# Editing an antibody Fv against a DUF1488 domain-containing protein

The target is a DUF1488 domain-containing protein from the Rhizobium/Agrobacterium group: MALSFPNSSRSYDETHSRIRFLGYDGMFEVRFYVPAEVLTAGLSHWTASESDYLASFDALRSKILDAAKSAYKSRPNRSITLALEHFK

The starting Fv, with heavy (HC) and light (LC) chains each numbered sequentially: VH: EVQLVESGAEVKKPGASVKVSCKASGYTFTSGKMHWVRQAPGQRLEWMGWIDPSSGKTKYSQKFQDRVTITRDTSASTAYMELSSLRSEDTAIYYCARPILTFDSSSGHLSPLSGFYWGQGTLVTVSS VL: QSALTQPASVSGSPGQSITISCTGTSSDIGDGDYVSWFQQHPGKAPKLMLYDDSKRASGVSSRFSGSKSGNTASLTISGLQAEDEADYYCSSEGGKNTVVFGGGTKLTVL

Computed backbone of the complex, before any changes:
């Protein structure tokens, strides 16, 4: 079955500088992470607020979900961290 | 057009507390972290901490963590720094400062830091 | 918690180049740590000159450049001018999402 994203919620983790969101393969929950460097296109912005990162995630959501589906298909896992190469 | 306007100078006795305000205008208050930095006369800059205005989360310098409290009021676009148990060595100019990030709505990416704005500074004098 | 190490003072003649160093521990200045440089004229708030190790802030002359190698960051000012006479501070965000300033360097233009 295809990976689905029925809930659009996401949260920012200040300690690890990444956004977490969830996908589902049937009943199986898959955790996805987007490092802040993805949102800055490879430049770190240590000074951004949570609302800045969440706004960037929301603007990039369709690309992020496409990358998540591709990463999951190529290497299924219950926890996947996206990287810049997943978006080229 | 970005402005950070701090409250007026204060004179305090040892053992008292001080609360400095920093009113922001000309940008979205919840964008970027707000920093507090002090400078004693003839001394180096000292970072005291930051607040994320969107979440209210804070991080403090180890040196100040037991005496400093940083807060914000988003409806007033204002940040506050309170320093307690004042000593004479706390005599300094206290700055609020913030980086400015550019959000590119067309690409969805955060742009590199484009600026760093400072308040005019608040002189706090602690004398017996 | 420790300050970054800068020379107390440097000097140069108009038209020359000078370099100010900023050294920290590997946890203060290393991979994943970002260095900024601030200029401060007497009686004024600091002004951001460089960030992310080498990027110039808006409106800052190309005479200002920055680099980072190992645990040392460097600010270079070419074509030195009288108005460059000021105090210069480096700062770094360490891996704990905290900020550390250097002790500052007084630049004199002779």
């Amino acid at each position: 079955m295809a990976l689905s994203f029925p809930n659009s919620s996401r949260s920012y983790d200040e300690t690890h500088s990444r956004i977490r969101f969830l996908g589902y393969d049937g009943m199986f929950e898959v955790r996805f992470y987007v490092p802040a460097e993805v949102l800055t296109a490879g430049l770190s912005h240590w000074t951004a607020s949570e609302s800045d990162y969440l706004a960037s995630f929301d603007a990039l959501r369709s690309k992020i979900l496409d990358a998540a589906k591709s990463a999951y298909k190529s290497r299924p896992n219950r926890s996947i961290t996206l990287a810049l190469e997943h978006f080229k | 057009e970005v402005q950070l306007v701090e409250s007026g100078a204060e004179v305090k006795k040892p053992g008292a507390s001080v609360k400095v305000s920093c009113k922001a205008s000309g940008y979205t208050f919840t964008s970027g972290k707000m920093h507090w930095v002090r400078q004693a006369p003839g001394q180096r800059l000292e970072w005291m901490g930051w607040i994320d205005p969107s979440s209210g989360k804070t991080k403090y310098s180890q040196k100040f963590q037991d005496r400093v409290t940083i807060t914000r009021d988003t409806s007033a676009s204002t940040a506050y720094m309170e320093l307690s148990s004042l000593r004479s060595e706390d005599t300094a100019i206290y700055y609020c400062a913030r980086p400015i990030l550019t959000f590119d709505s067309s690409s969805g990416h955060l742009s590199p830091l484009s600026g760093f704005y400072w308040g005019q500074g608040t002189l706090v004098t602690v004398s017996s | 918690q420790s300050a970054l190490t800068q020379p107390a003072s440097v000097s140069g003649s108009p038209g020359q180049s000078i370099t100010i160093s900023c050294t920290g521990t590997s946890s203060d200045i290393g991979d994943g740590d970002y260095v900024s440089w601030f200029q401060q004229h007497p009686g004024k708030a600091p002004k951001l000159m460089l960030y992310d190790d080498s990027k110039r802030a808006s409106g800052v002359s190309s005479r200002f450049s920055g680099s980072k190698s190992g645990n040392t960051a460097s600010l270079t000012i070419s074509g030195l001018q009288a108005e460059d006479e000021a105090d210069y501070y480096c700062s770094s965000e360490g891996g704990k999402n905290t900020v550390v300033f250097g002790g500052g360097t007084k630049l004199t233009v002779l």

Every structure and every change in binding described here comes from computation, not from experiment.

## Design 1

HC Asp52Gln, in CDR-H2, is predicted to bind far more weakly than the starting design, which stays the incumbent. The original aspartate rests against target Ser49 and hydrogen-bonds to the backbone of target Glu50, where a loop runs into a helix. It also lies near the like-charged target Glu14, so a neutral replacement could look attractive.

With glutamine, however, the complex cannot be modelled reliably, leaving no new contacts to inspect. A plausible inference is that the short carboxylate's fit against the backbone outweighs any repulsion.

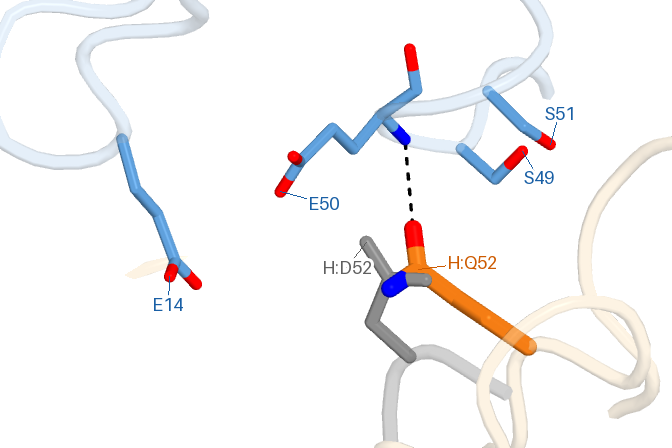
HC Asp52Gln near target Glu14, Ser49, Glu50 and Ser51, with the old side chain gray, the new one orange and the target's residues blue. The close-ups each come from a single predicted structure, whose polar contacts are dashed; only those that persist from model to model count as bonds in the text.

## Design 2

HC Ser107Asp + HC Leu113Glu, both in CDR-H3, leaves predicted binding about where it was, and neither edit is kept. Position 107 only grazes target Leu60 as either serine or aspartate. HC Leu113 brushes target Thr47, while the glutamate finds no lasting partner.

Elsewhere, the salt bridge from HC Lys57 to target Glu50 disappears, and LC Tyr34 shifts from target Ser44 to Gly42. Both edited positions seem peripheral enough to carry a charge without profiting from it.

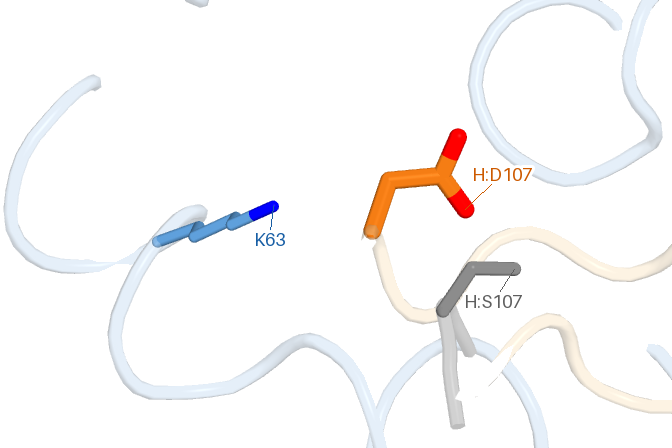
The HC Ser107Asp edit, shown with target Lys63.

## Design 3

HC Leu101Met, in CDR-H3, brings no real predicted gain or loss, so the incumbent stands. Leucine sits against Ala48 in the target's loop, and methionine touches both Ala48 and Thr47. The extra reach does not register, perhaps because a flexible side chain gives up some freedom when it settles onto a surface.

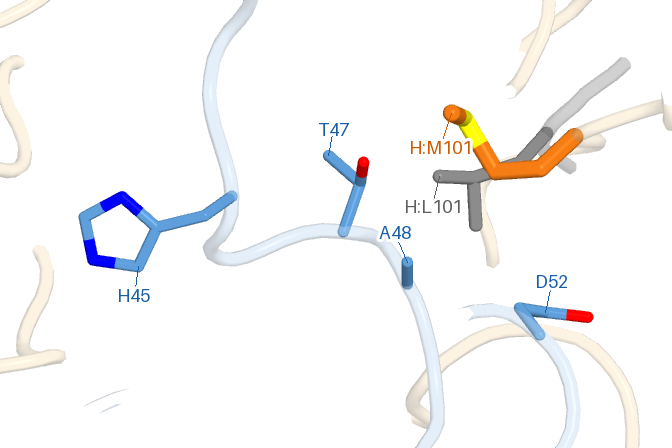
HC Leu101Met beside target His45, Thr47, Ala48 and Asp52.

## Design 4

HC Leu101Ile is a better predicted binder and becomes the incumbent. Where leucine meets only target Ala48, isoleucine lies against target Thr47, Ala48 and Asp52, spanning the loop and the helix that follows it.

Methionine also reaches Thr47, so that contact alone is unlikely to be the reason. Isoleucine branches close to the backbone, which limits its motion and may place its bulk where loop and helix meet. Since leucine and isoleucine are isomers, the difference points to shape over size.

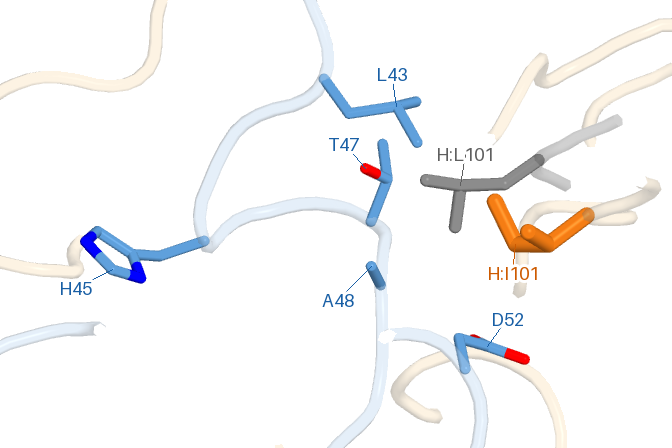
HC Leu101Ile among target Leu43, His45, Thr47, Ala48 and Asp52.

## Design 5

HC Asp52Asn produces a large predicted loss and is discarded. As with glutamine, no dependable bound structure emerges to compare with aspartate's contacts at target Ser49 and Glu50.

Asparagine is nearly the same size as aspartate, so glutamine's extra length cannot be the whole story. Both amides lack the negative charge and swap an acceptor oxygen for a donor group, which suggests that the carboxylate itself matters.

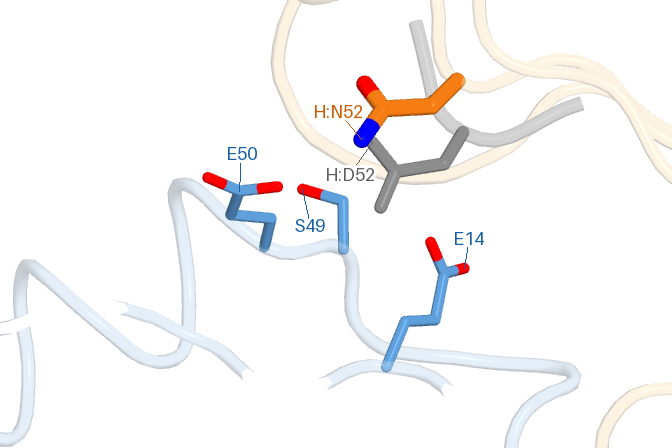
HC Asp52Asn with target Glu14, Ser49 and Glu50.

## Design 6

With HC Pro112Leu, in CDR-H3, predicted binding is essentially unchanged, and proline stays. Proline skims Leu43 in the target's loop, whereas leucine makes fuller hydrophobic contact with it. HC Lys33 also gains contact with target Thr47, but HC Phe103 slips off target Ala55. The gains may be offset by that loss, or by giving up proline's restraint on the loop.

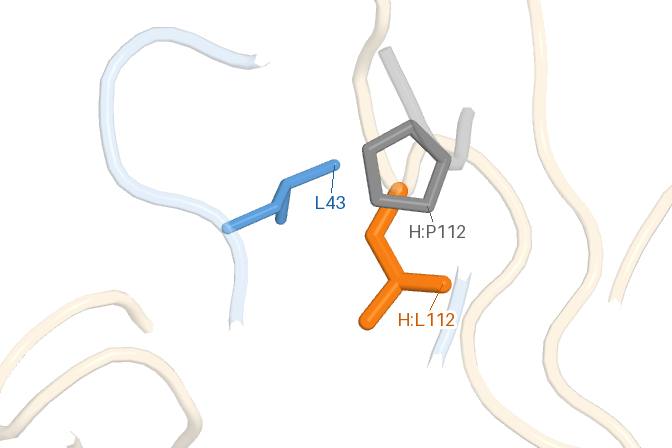
HC Pro112Leu next to target Leu43.

## Design 7

HC Ser54His, in CDR-H2, is expected to hurt and is not carried forward. Serine nestles against target Ser51 and hydrogen-bonds to its backbone near the start of the helix. Histidine touches target Glu50 and Ser51 but lacks that bond.

Farther away, HC Lys33 and HC His35 lose hydrogen bonds to the backbone of target His45 and Trp46, respectively. The small hydroxyl probably allows a close approach that a ring disturbs.

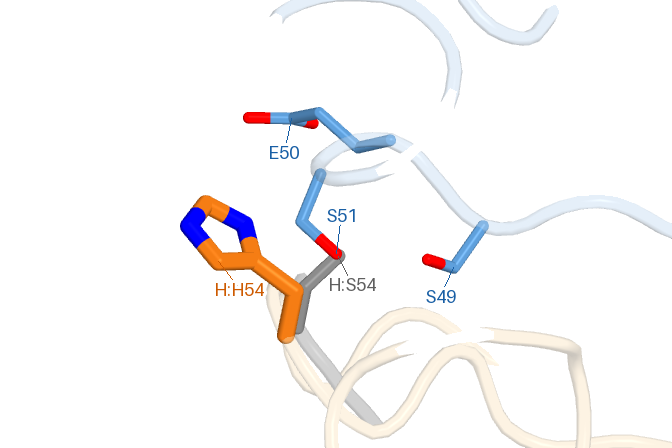
HC Ser54His alongside target Ser49, Glu50 and Ser51.

## Design 8

LC Tyr34Ile + LC Ser36Asn, in CDR-L1, is predicted to bind about as tightly as the incumbent, which remains in place. Tyrosine covers target Gly42 and Ser44, while the smaller isoleucine keeps only a light touch on Ser44. At position 36, asparagine turns serine's glancing contact with target Trp46 into a fuller one, and LC Lys96 newly meets target Thr15.

These changes could cancel out, or each could matter little. The paired edit cannot distinguish the two readings.

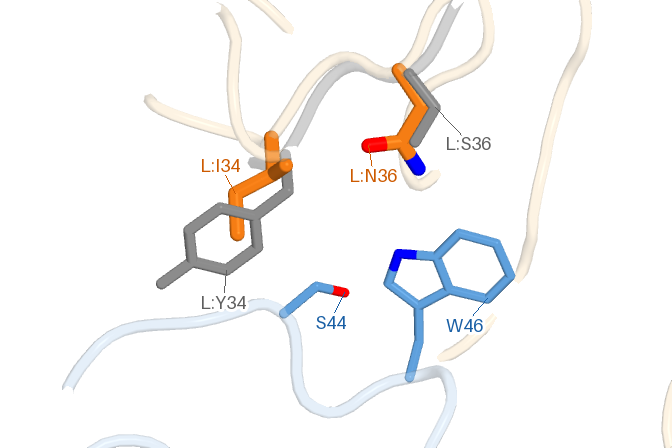
LC Tyr34Ile + LC Ser36Asn with target Ser44 and Trp46, the old binder laid onto the new pose.

## Design 9

Predicted binding is weaker with HC Gly108Phe, in CDR-H3, so glycine is retained. The glycine backbone hydrogen-bonds to Ser56 on the target's helix. Phenylalanine gives up that bond and lies against target Leu60, Lys63 and Phe87.

Its neighbours rearrange too: HC Phe103 leaves target Ala55 and reaches Leu60, HC His109 trades target Leu60 for Ala41, and HC Leu110 loses target Asp52. The added side chain appears to displace a loop that already fits.

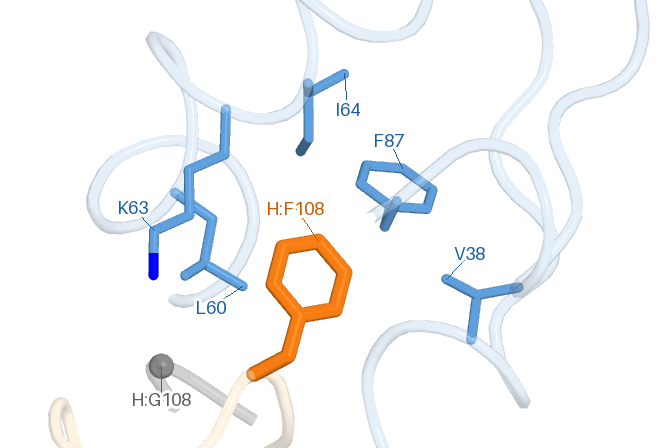
HC Gly108Phe near target Val38, Leu60, Lys63, Ile64 and Phe87, the old binder laid onto the new pose.

## Design 10

HC Leu110Asn, also in CDR-H3, is a poorer predicted binder and is dropped. Leucine lies between the target's helices, against Thr40, Asp52, Tyr53 and Ser56, and its backbone hydrogen-bonds to that of target Leu39. Asparagine holds no consistent contact with the target.

The two side chains are similar in outline, but an amide is costly to strip of water. The likely lesson is that this site needs a nonpolar occupant.

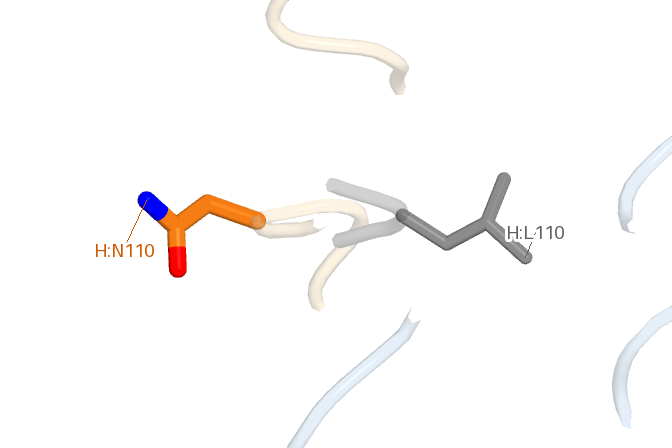
HC Leu110Asn, with the old binder laid onto the new pose and no target residue close enough to draw.

## Design 11

HC Ser54Phe + HC Ser55Pro gives a predicted loss, and both CDR-H2 serines stay. HC Ser54 hydrogen-bonds to the backbone of target Ser51, and HC Ser55 leans on target Glu50. Their replacements make only faint contact with those partners, and HC Thr30 loses its backbone hydrogen bond to target Ser51.

The result echoes the histidine edit at position 54, but proline also constrains the backbone, so the blame cannot be assigned to either edit alone.

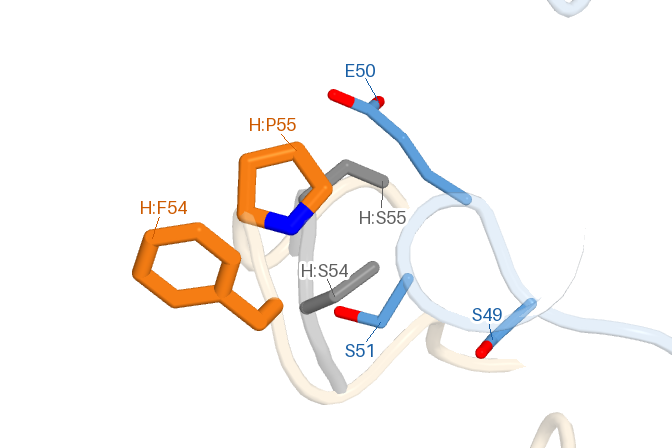
HC Ser54Phe + HC Ser55Pro by target Ser49, Glu50 and Ser51.

## Design 12

HC Leu110Phe is expected neither to help nor to hurt, so leucine remains. The ring keeps contact with target Thr40 and Asp52 and adds Leu43, but gives up Tyr53, Ser56 and the backbone bond to Leu39. HC Ile101 loses contact with target Asp52, while LC Asp52 gains a hydrogen bond to target Ser44.

Taken with the asparagine result, this suggests that hydrophobic bulk matters more here than an exact set of contacts.

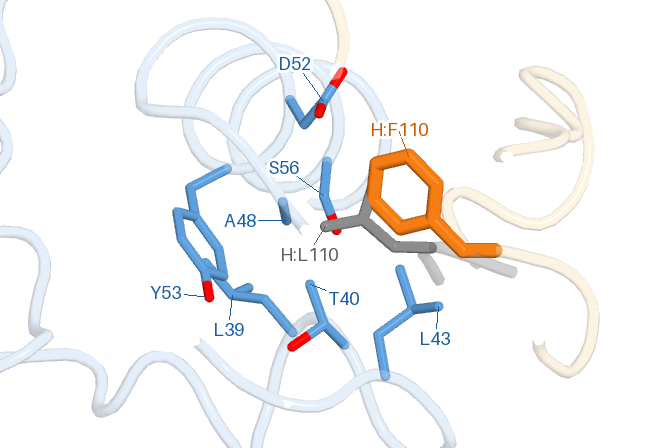
HC Leu110Phe among target Leu39, Thr40, Leu43, Asp52, Tyr53 and Ser56.

## Design 13

HC Ser31Gly + HC Gly108Glu is predicted to bind more weakly, leaving the incumbent unchanged. In CDR-H1, serine hydrogen-bonds to target Asp52, which glycine only skirts. In CDR-H3, glutamate touches target Leu60 and forms a salt bridge with target Lys63, but the backbone bond to target Ser56 is gone.

As with phenylalanine at position 108, HC Phe103 leaves target Ala55 and HC His109 leaves target Leu60. That repeated pattern suggests a side chain here shifts the loop, although the missing HC Ser31 hydroxyl may also contribute.

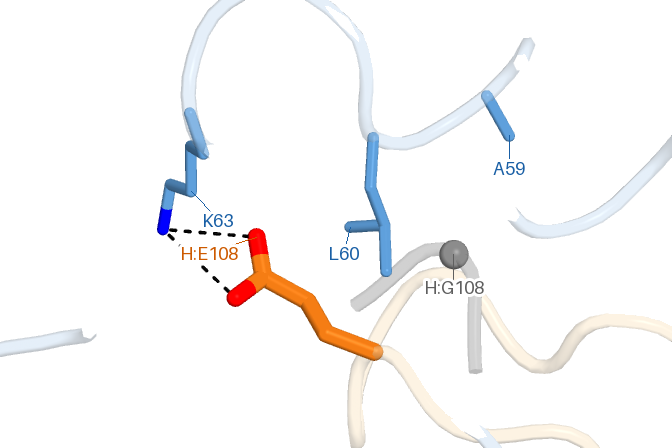
The HC Gly108Glu edit with target Ala59, Leu60 and Lys63.

## Design 14

HC Asp52Tyr makes predicted binding much weaker and is rejected. No trustworthy arrangement of the complex is found, so the contacts cannot show what replaces aspartate's hold on target Ser49 and Glu50. Crowding is possible, but the missing carboxylate is what tyrosine has in common with asparagine and glutamine.

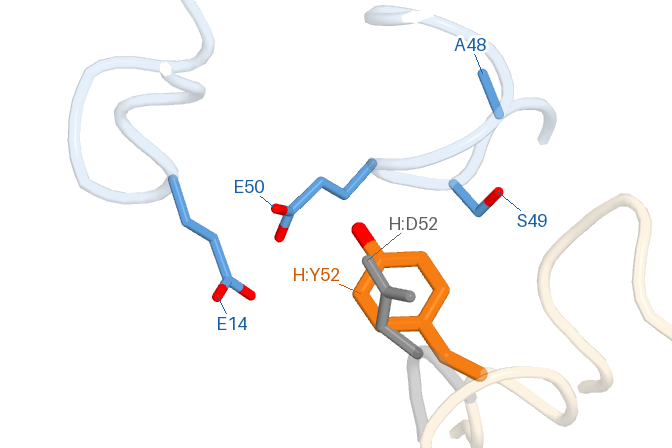
HC Asp52Tyr near target Glu14, Ala48, Ser49 and Glu50.

## Design 15

HC Phe103Leu + HC His109Tyr, both in CDR-H3, is predicted to bind more tightly and takes over as the incumbent. Leucine preserves phenylalanine's contacts with target Ala55 and Ser56. Histidine touches target Leu60 and hydrogen-bonds to the backbone of target Leu39. Tyrosine loses that bond but spreads across target Val38, Leu39, Ala41 and Leu60.

LC Asp52 and LC Lys55 also pick up contacts with target Ser44 and Leu43, respectively, while HC Lys33 loses its bond to the backbone of target His45. A larger aromatic ring plausibly suits the nonpolar patch, but neither edit is tested alone, so the credit belongs to the pair.

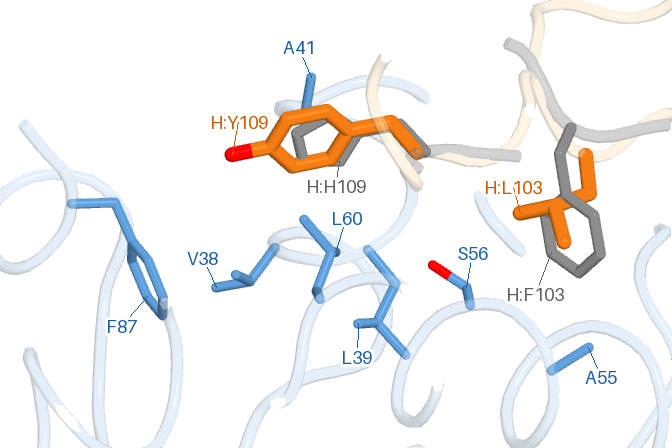
HC Phe103Leu + HC His109Tyr with target Val38, Leu39, Ala41, Ala55, Ser56 and Leu60.

## The resulting Fv

The best design overall carries HC Leu101Ile + HC Phe103Leu + HC His109Tyr. It is a better predicted binder than the start, with moderate confidence in the modelled interface.

Its sequence is: VH: EVQLVESGAEVKKPGASVKVSCKASGYTFTSGKMHWVRQAPGQRLEWMGWIDPSSGKTKYSQKFQDRVTITRDTSASTAYMELSSLRSEDTAIYYCARPIITLDSSSGYLSPLSGFYWGQGTLVTVSS VL: QSALTQPASVSGSPGQSITISCTGTSSDIGDGDYVSWFQQHPGKAPKLMLYDDSKRASGVSSRFSGSKSGNTASLTISGLQAEDEADYYCSSEGGKNTVVFGGGTKLTVL

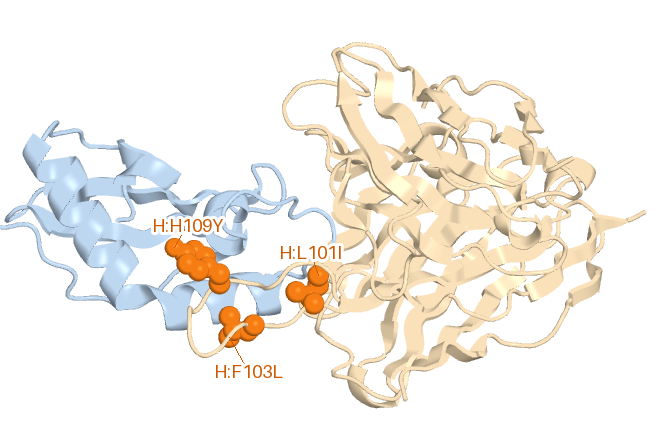
The whole final complex, with the target pale blue, the binder pale orange and side chains that differ from the start as orange spheres.

## What this target wants from a binder

Around target Ser49 to Asp52, the predictions favor short polar side chains. Keep HC Asp52 above all, despite the nearby target acids, and keep HC Ser54. HC Thr30, Ser31 and Gly32 add hydrogen bonds here. The modelled interface also pairs HC Lys33 with target Glu14 and surrounds target Trp46 with residues from both chains, though those roles are largely untested.

Along the target's helices and the loop between them, the predictions favor well-fitted hydrophobic side chains in CDR-H3: isoleucine at 101, leucine at 103 together with tyrosine at 109, and leucine or phenylalanine at 110. Glycine at 108 appears to keep that loop seated.

They argue against replacing the carboxylate at HC 52, putting rings at HC 54, adding a side chain at HC 108 or placing a polar amide at HC 110. An extra contact or salt bridge is not expected to pay if it disrupts the fit around it.